Side-chain swaps in a minibinder against a MaoC-like protein

A phenylalanine projects from a helix in the middle of this site on the MaoC-like domain-containing protein from Thermoactinomyces, with leucines nearby and charged residues around them. Facing it is a helical minibinder of 79 residues. Every complex described here is a computed model, and every outcome is a prediction drawn from such models, not a measurement.

The target sequence is: MDFGKLVTTGKGWNEIQVGDGIQVKKKVILRDIFAYLGAADDCNPIYLKESYAAQTRYRQVIVPSGLIVSWISALISSELPGPGSVVKEIRLSFPETFHPENEISFSLTVKDKNPADRNITLQVLVTGDARTIAEGEIDVLPPQPLNPMMDNLLDNF

The starting binder is: GREELERELEEVAREQGYNRALYEIAIQAYELLAKAAEKRRESGGEESEKDRSEREELEFFLEQHPPFKEVVERHLAAR

A model of the two together, with the target as the first chain:
């Protein structure tokens, strides 16, 4: 493995077809939630304090929507289109809440390709326990080919 | 008591540069670990797989933050 070179690049715009998709499942555990809360300095008690959550309509702590967004972003960065992708716009709703220690499924599907700006639009669906946890669309700029002129310039130095 | 624990954890967070969320997690870890220990005493030492998993995640958080761990464990031992 060569960490000193960029040998990994995701799918460029021309390599992507409408209908391309991924589906990933995972179990949401406390370790994930604590990492998110610490990284974001998110102190919302509905994400952490069982005694507080028990007094709300949710009855138990809920999984932060920000954590769900971060996992979607990571899938874009690693899987579809993969490394070099840049998120341009996120349009998500969160119809239902989700509790820790349960399985959650992510579905990303290429819905559209825009020739003018060379973005793609991903259709996003996040489900758990037959409920819709998140849904919507994300616009992504796929990775571009590396610049051969820049490589040639570096060789001349 | 609880007030002393909070004071000590807040001081650790200040000294270490830990943010507010990490401090709140440490307090919650103490509360849940204390509750788990009481539950085990009441059940003769028995612990379900779910309870074991939750305890292990709390202990993992403390392992990643040793100054918090020292305070939390000392207060748990004093119960």
């Amino acid at each position: 493995m060569d960490f000193g070179k960029l040998v990994t690049t995701g799918k460029g715009w021309n390599e992507i077809q409408v209908g391309d998709g991924i589906q990933v499942k995972k179990k949401v555990i406390l370790r994930d939630i604590f990492a998110y809360l610490g990284a974001a300095d998110d102190c919302n008690p509905i994400y952490l304090k069982e005694s507080y959550a028990a007094q709300t309509r949710y009855r138990q702590v809920i999984v932060p929507s920000g954590l769900i967004v971060s996992w979607i972003s990571a899938l874009i960065s690693s899987e579809l289109p993969g490394p070099g992708s840049v998120v341009k716009e996120i349009r998500l709703s969160f119809p239902e809440t989700f509790h820790p220690e349960n399985e959650i499924s992510f579905s990303l599907t290429v819905k559209d390709k825009n020739p003018a700006d060379r973005n793609i639009t991903l259709q996003v669906l996040v489900t758990g326990d037959a409920r819709t946890i998140a849904e919507g669309e994300i616009d992504v700029l796929p990775p571009q080919p590396l610049n051969p002129m820049m490589d040639n310039l570096l060789d001349n130095f | 008591g609880r007030e002393e624990l909070e004071r000590e954890l807040e001081e650790v967070a200040r000294e270490q540069g830990y943010n507010r969320a990490l401090y709140e997690i440490a307090i919650q870890a103490y509360e849940l670990l204390a509750k788990a220990a009481e539950k085990r005493r009441e059940s003769g030492g028995e612990e379900s797989e779910k309870d074991r998993s939750e305890r292990e995640e709390l202990e993992f958080f403390l392992e990643q933050h040793p100054p918090f761990k020292e305070v939390v464990e000392r207060h748990l031992a004093a119960r």

That phenylalanine is target F34, and the binder meets it with I25 from helix 2 and with L58 and F61 from helix 3. On one side, binder residues 19 to 22 run from a loop into helix 2 and lie against target G38 and D41. On the other, binder E57 and F60 reach target R31. Each variant is made from, and compared with, the best design so far, which we call the template.

The first variant combines A21I and L22M near the start of helix 2. Binder A21 rests against target L37 and D41, with a backbone hydrogen bond to D41, while L22 covers target G38. Predicted affinity falls steeply, and both swaps are dropped. The model cannot place the binder reliably, so there are no new contacts to read. A branched isoleucine may crowd the space that alanine occupies, but the methionine could share the blame.

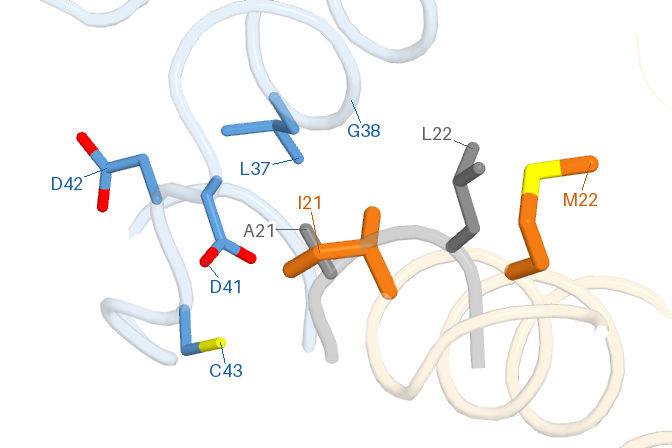
A21I and L22M near target L37, G38 and D41, with old side chains in gray, new ones in orange and target residues in blue. These views use one predicted model apiece and draw its polar contacts as dashes; only those that persist from model to model count as bonds in the text.

On helix 3, F60W enlarges the ring that lies along target R31. Computed binding is essentially unchanged, so the template keeps F60. Tryptophan meets the same arginine, and elsewhere binder E54 comes near the like charge of target E50. The larger ring seems to find nothing more to hold.

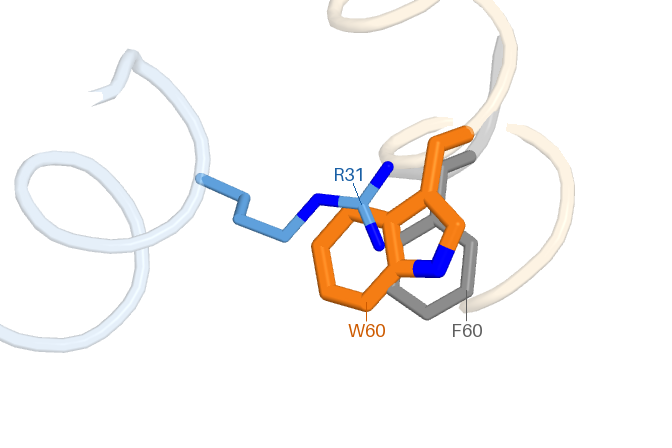
F60W beside target R31.

E57S shortens a helix 3 glutamate that touches target L30 and R31 and forms a salt bridge with the arginine. This variant is expected to be a stronger binder and becomes the template. Serine keeps both neighbors and trades the salt bridge for a hydrogen bond to the R31 backbone. Binder K50 and S53 now reach target E101, the latter through a hydrogen bond, and binder E54 meets target L30. A small side chain probably lets this stretch of helix settle closer, which can be worth more than an exposed ion pair.

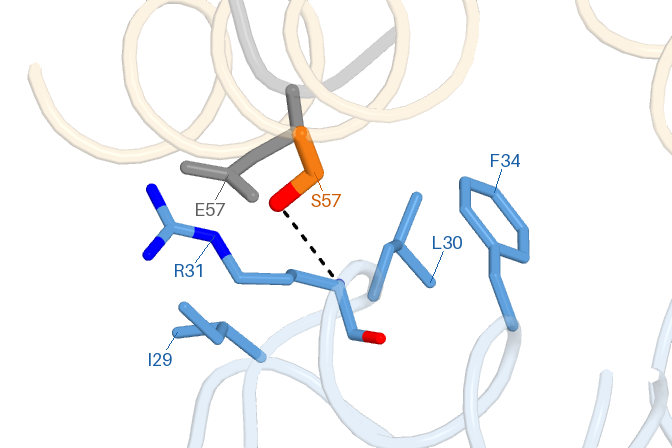
E57S with target I29, L30, R31 and F34.

Next, Q28G and S57T come together. Binder Q28, on helix 2, leans on target L48 and K49, and S57 holds its hydrogen bond to the target R31 backbone. The pair scores far below the template and is discarded, with no trustworthy binding arrangement to inspect. Glycine tends to loosen a helix, and threonine adds a methyl group close to the target backbone, so either or both could be responsible.

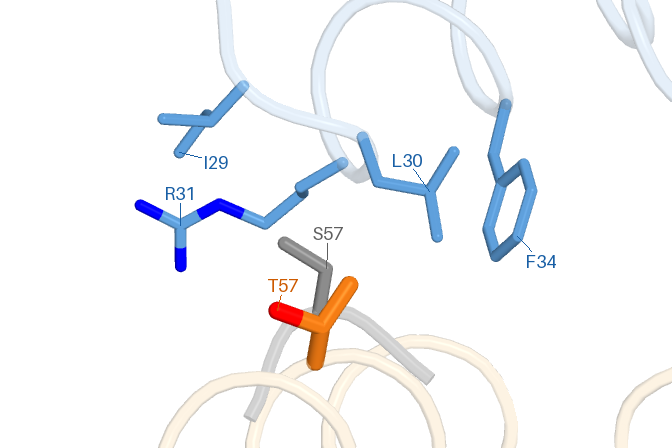
S57T with target I29, L30, R31 and F34.

I25M puts a flexible side chain where binder isoleucine sits against target F34 and L48. Computed binding goes down, and I25 stays. Methionine keeps both partners and also reaches target L37, but binder A21 loses L37 and binder E54 loses target L30. The longer chain may gain its extra contact by nudging the rest of the interface out of position.

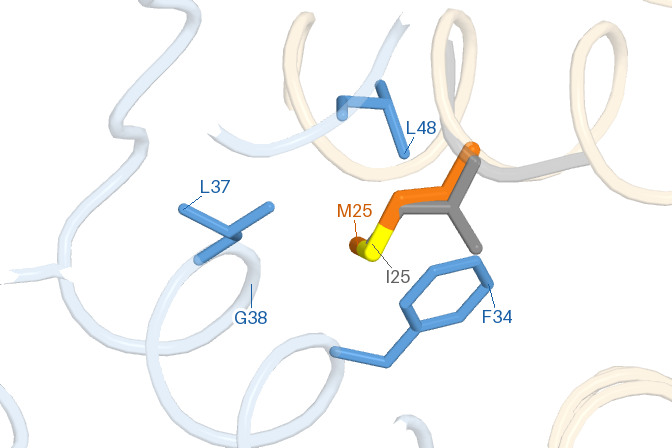
I25M among target F34, L37 and L48.

With L58S, a helix 3 leucine in contact with target F34 gives way to a small polar residue. Predicted affinity rises, and the swap joins E57S in the template. Serine only grazes F34, and binder A21 loses target L37. However, binder E49 gains a salt bridge to target K27, and binder E54 is no longer close to the like charge of target E101. Removing bulk plausibly lets helix 3 shift toward a better match with these target strand residues.

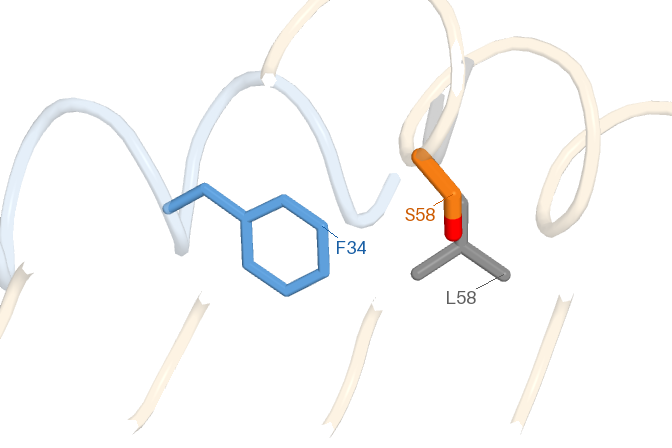
L58S beside target F34.

Q28V replaces the binder glutamine resting on target L48 with a short hydrophobic side chain. The swap is predicted to be harmless, but brings no gain and is not kept. Valine touches target F34 and K49 as well as L48, so a wider set of neighbors need not mean a better prediction.

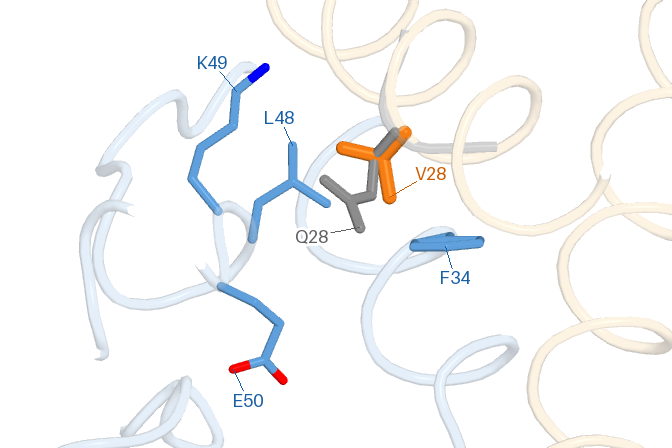
Q28V with target F34, L48, K49 and E50.

E24Q and E54I remove two negative charges from the binder. E24 by now only brushes target L48, while E54 lies against target L30 and near the like charge of target E50. This variant scores above the template, and both swaps are carried forward. Q24 makes only glancing contact with target L48 and K49, whereas I54 fits against target L30 and E101. Replacing an acid with a hydrophobic group between a leucine and glutamates is an appealing explanation, although neither swap is tested alone.

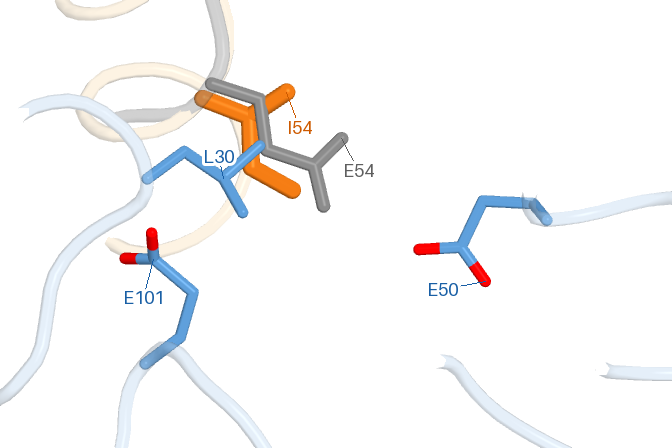
E54I with target L30, E50 and E101.

A21S adds a hydroxyl to the binder alanine that touches target D41 and bonds to it through the backbone. Predicted affinity holds steady, and alanine remains. Serine preserves those contacts and adds hydrogen bonds to the backbone of target L37 and D42. These may only repay the cost of taking the hydroxyl out of water.

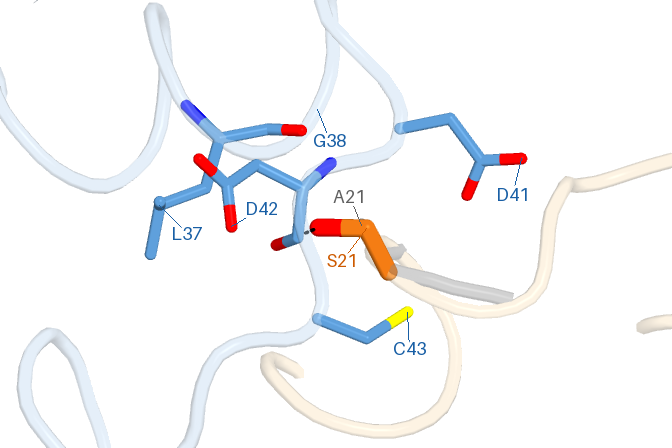
A21S near target L37, D41 and D42.

F60Y likewise adds a hydroxyl, here to the binder ring lying on target R31. It scores level with the template and is set aside. Tyrosine makes the same contact, as tryptophan does, suggesting that any of these aromatic faces can serve against the arginine.

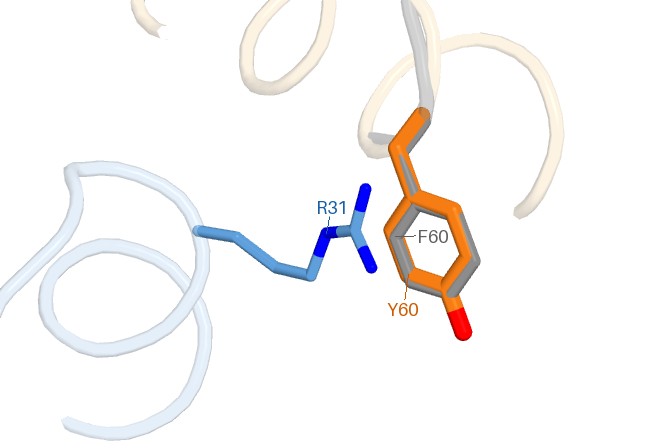
F60Y beside target R31.

In Q24M, methionine replaces the binder glutamine that skims target L48 and K49. Computed binding hardly moves, so Q24 stays. The new side chain finds target C43, a contact that apparently adds little.

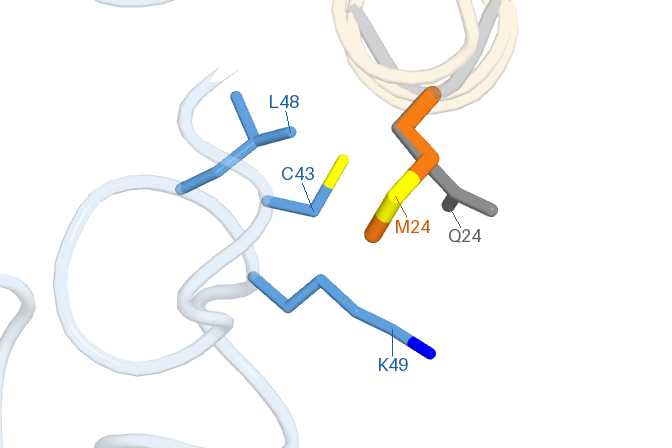
Q24M with target C43, L48 and K49.

S57D and S58Y change neighboring serines on helix 3. The first touches target L30 and R31 and bonds to the R31 backbone, while the second just reaches target F34. The result is expected to be a weaker binder, and both serines are retained. Aspartate bonds to the backbone of target L30 and R31 and forms a salt bridge with R31, but it also approaches the like charge of target E101. Tyrosine covers target L30 and F34, and binder A21 regains target L37. Repulsion, renewed bulk or both may outweigh these additions.

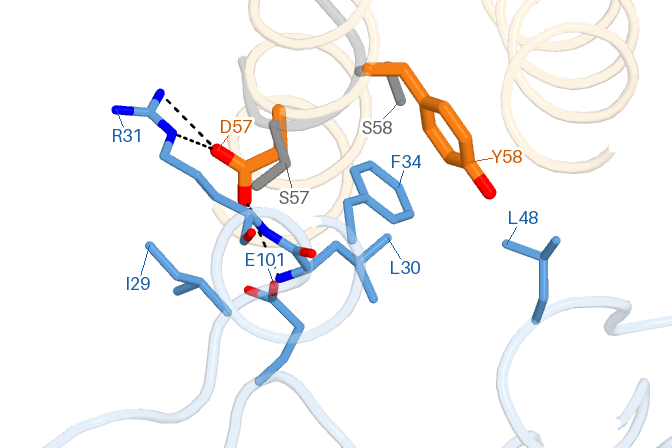
S57D and S58Y with target L30, R31, F34 and E101.

K50A trims the helix 3 lysine that runs alongside target E101. There is no real change in predicted affinity, and the template stands. Alanine scarcely reaches the glutamate, which suggests that the lysine contact contributes little despite the opposite charges.

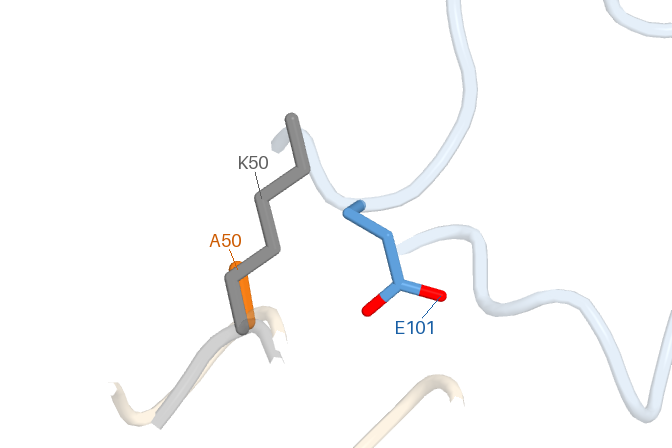
K50A beside target E101.

Another helix 3 pair is I54L and F60V, where the isoleucine contacts target L30 and E101 and the phenylalanine contacts target R31. Together the swaps are predicted to be harmful, and neither is adopted. Both new residues keep the same partners, so the contacts alone do not explain the result. Valine offers arginine less surface than a ring does, and leucine branches differently from isoleucine, but the effects cannot be separated.

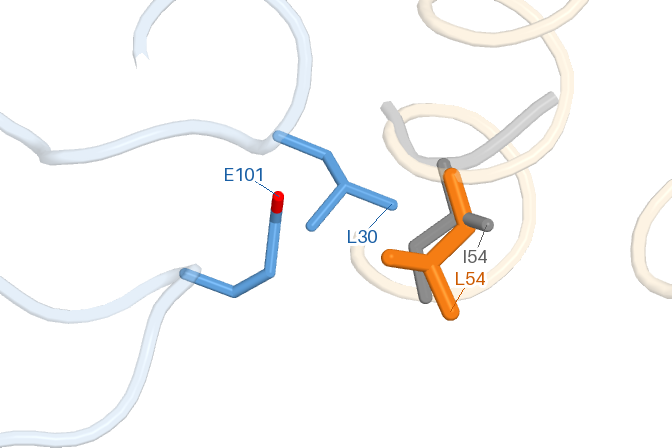
I54L with target L30 and E101.

In the loop before helix 2, N19Y replaces an asparagine that hydrogen-bonds to the backbone of target G38 and touches target D41. The variant scores below the template, so N19 stays. Tyrosine still meets D41 but loses the hydrogen bond. The short amide probably places its donor at a distance that a long aromatic side chain cannot match.

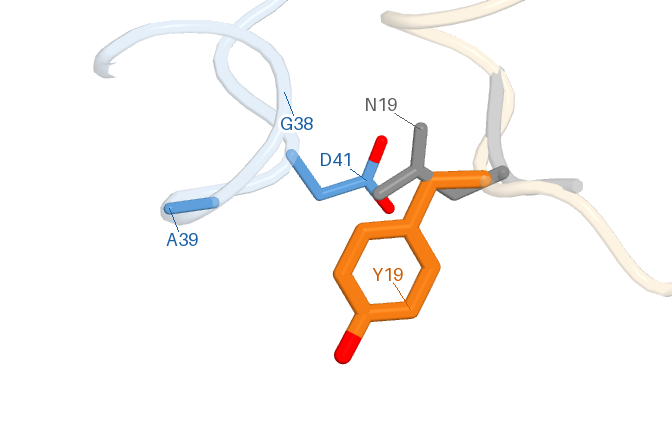
N19Y near target G38, A39 and D41.

One residue along, R20N changes a binder arginine whose link to target D41 is a backbone hydrogen bond. Computed binding stays about where it is, and the swap is not taken up. Asparagine lies against target C43, while the D41 bond is no longer seen.

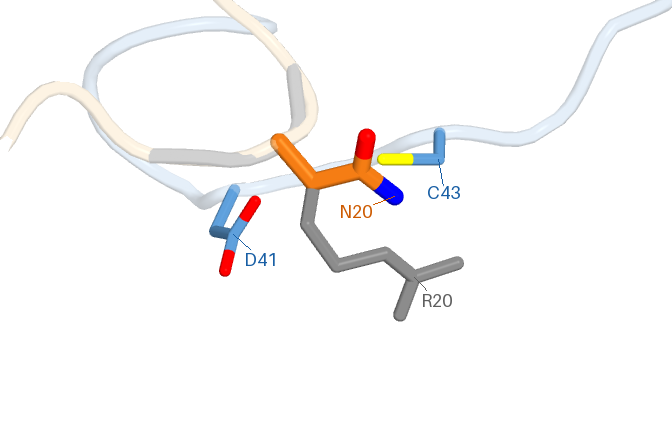
R20N with target D41 and C43.

R20E reverses the charge of that same arginine, again starting from its backbone bond to target D41. This too is predicted to be neutral, and R20 remains. Glutamate also exchanges the bond for contact with target C43. With positive, neutral and negative side chains faring alike, charge seems unimportant here.

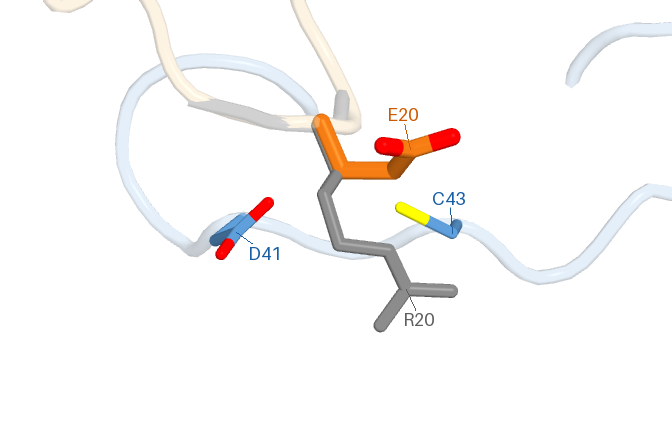
R20E with target D41 and C43.

E73M alters a helix 4 glutamate with no consistent target contact. Predicted affinity is about the same, leaving the template as it is. Methionine finds no steady partner either, as one would expect away from the interface.

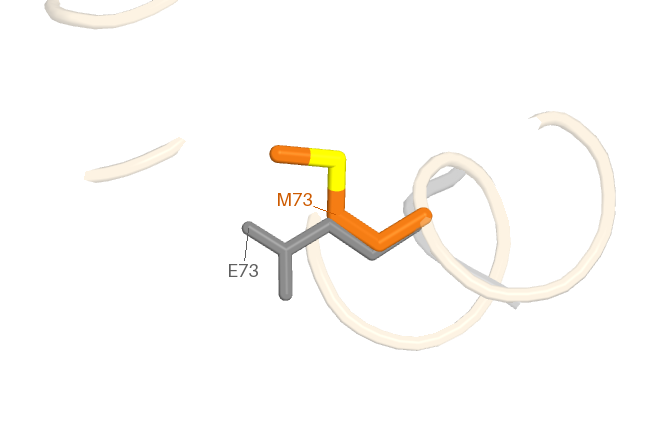
E73M, with no target residue close enough to be drawn.

Q28S shortens the helix 2 glutamine that touches target L48. It scores on a par with the template and is not kept. Serine maintains the L48 contact and adds a hydrogen bond to target K49, which may be worth little where water competes for the lysine.

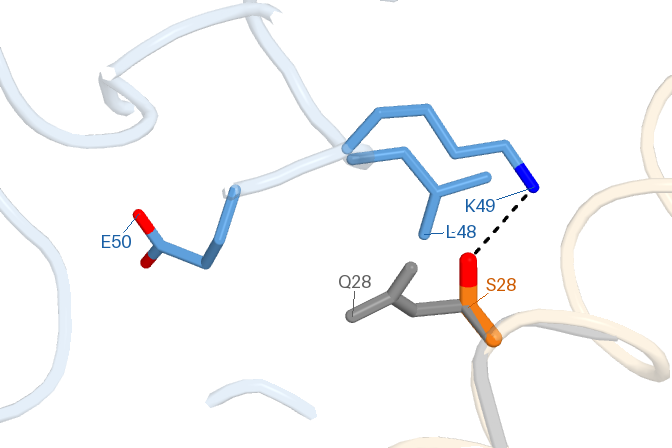
Q28S with target L48, K49 and E50.

The best design of the series carries E24Q, E54I, E57S and L58S. It is expected to be a much stronger binder than the start, and its interface is modeled with confidence.

Its sequence is: GREELERELEEVAREQGYNRALYQIAIQAYELLAKAAEKRRESGGEESEKDRSIRESSEFFLEQHPPFKEVVERHLAAR

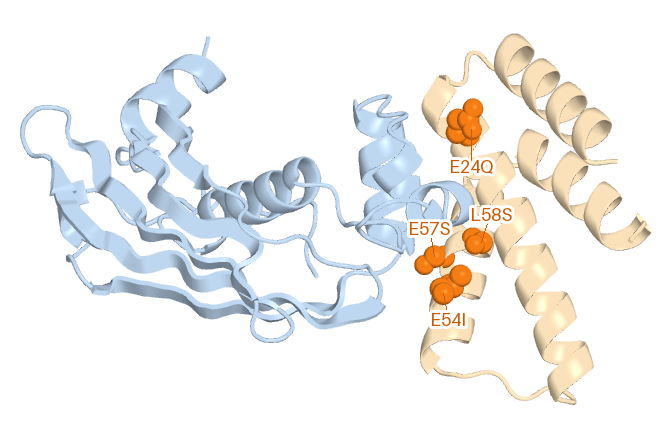
The whole final complex, with the target in pale blue, the binder in pale orange and side chains that differ from the start as orange spheres.

The predictions favor a binder that covers the hydrophobic center of this site while lying close to the target backbone on either side. At the center, binder I25 and F61 meet target F34, with isoleucine preferred over methionine at 25. Near target G38 and D41, the favored residues are a hydrogen-bonding asparagine at binder position 19 and a small alanine or serine at 21, with L22 alongside. Along target L30 and R31, the models prefer serines at binder positions 57 and 58 and accept any of the three aromatics at 60. Isoleucine suits 54, though its support comes only from paired swaps. In this arrangement, binder E49 and S53 reach target K27 and E101.

Binder positions 20, 24, 28, 50 and 73 tolerate the single swaps tried, without a predicted gain. The clearest things to avoid are A21I with L22M and Q28G with S57T, followed by N19Y, I25M, S57D with S58Y, and I54L with F60V. Added contacts alone are a poor guide on this target, where computed binding appears to benefit more from compact side chains that let the helices sit close.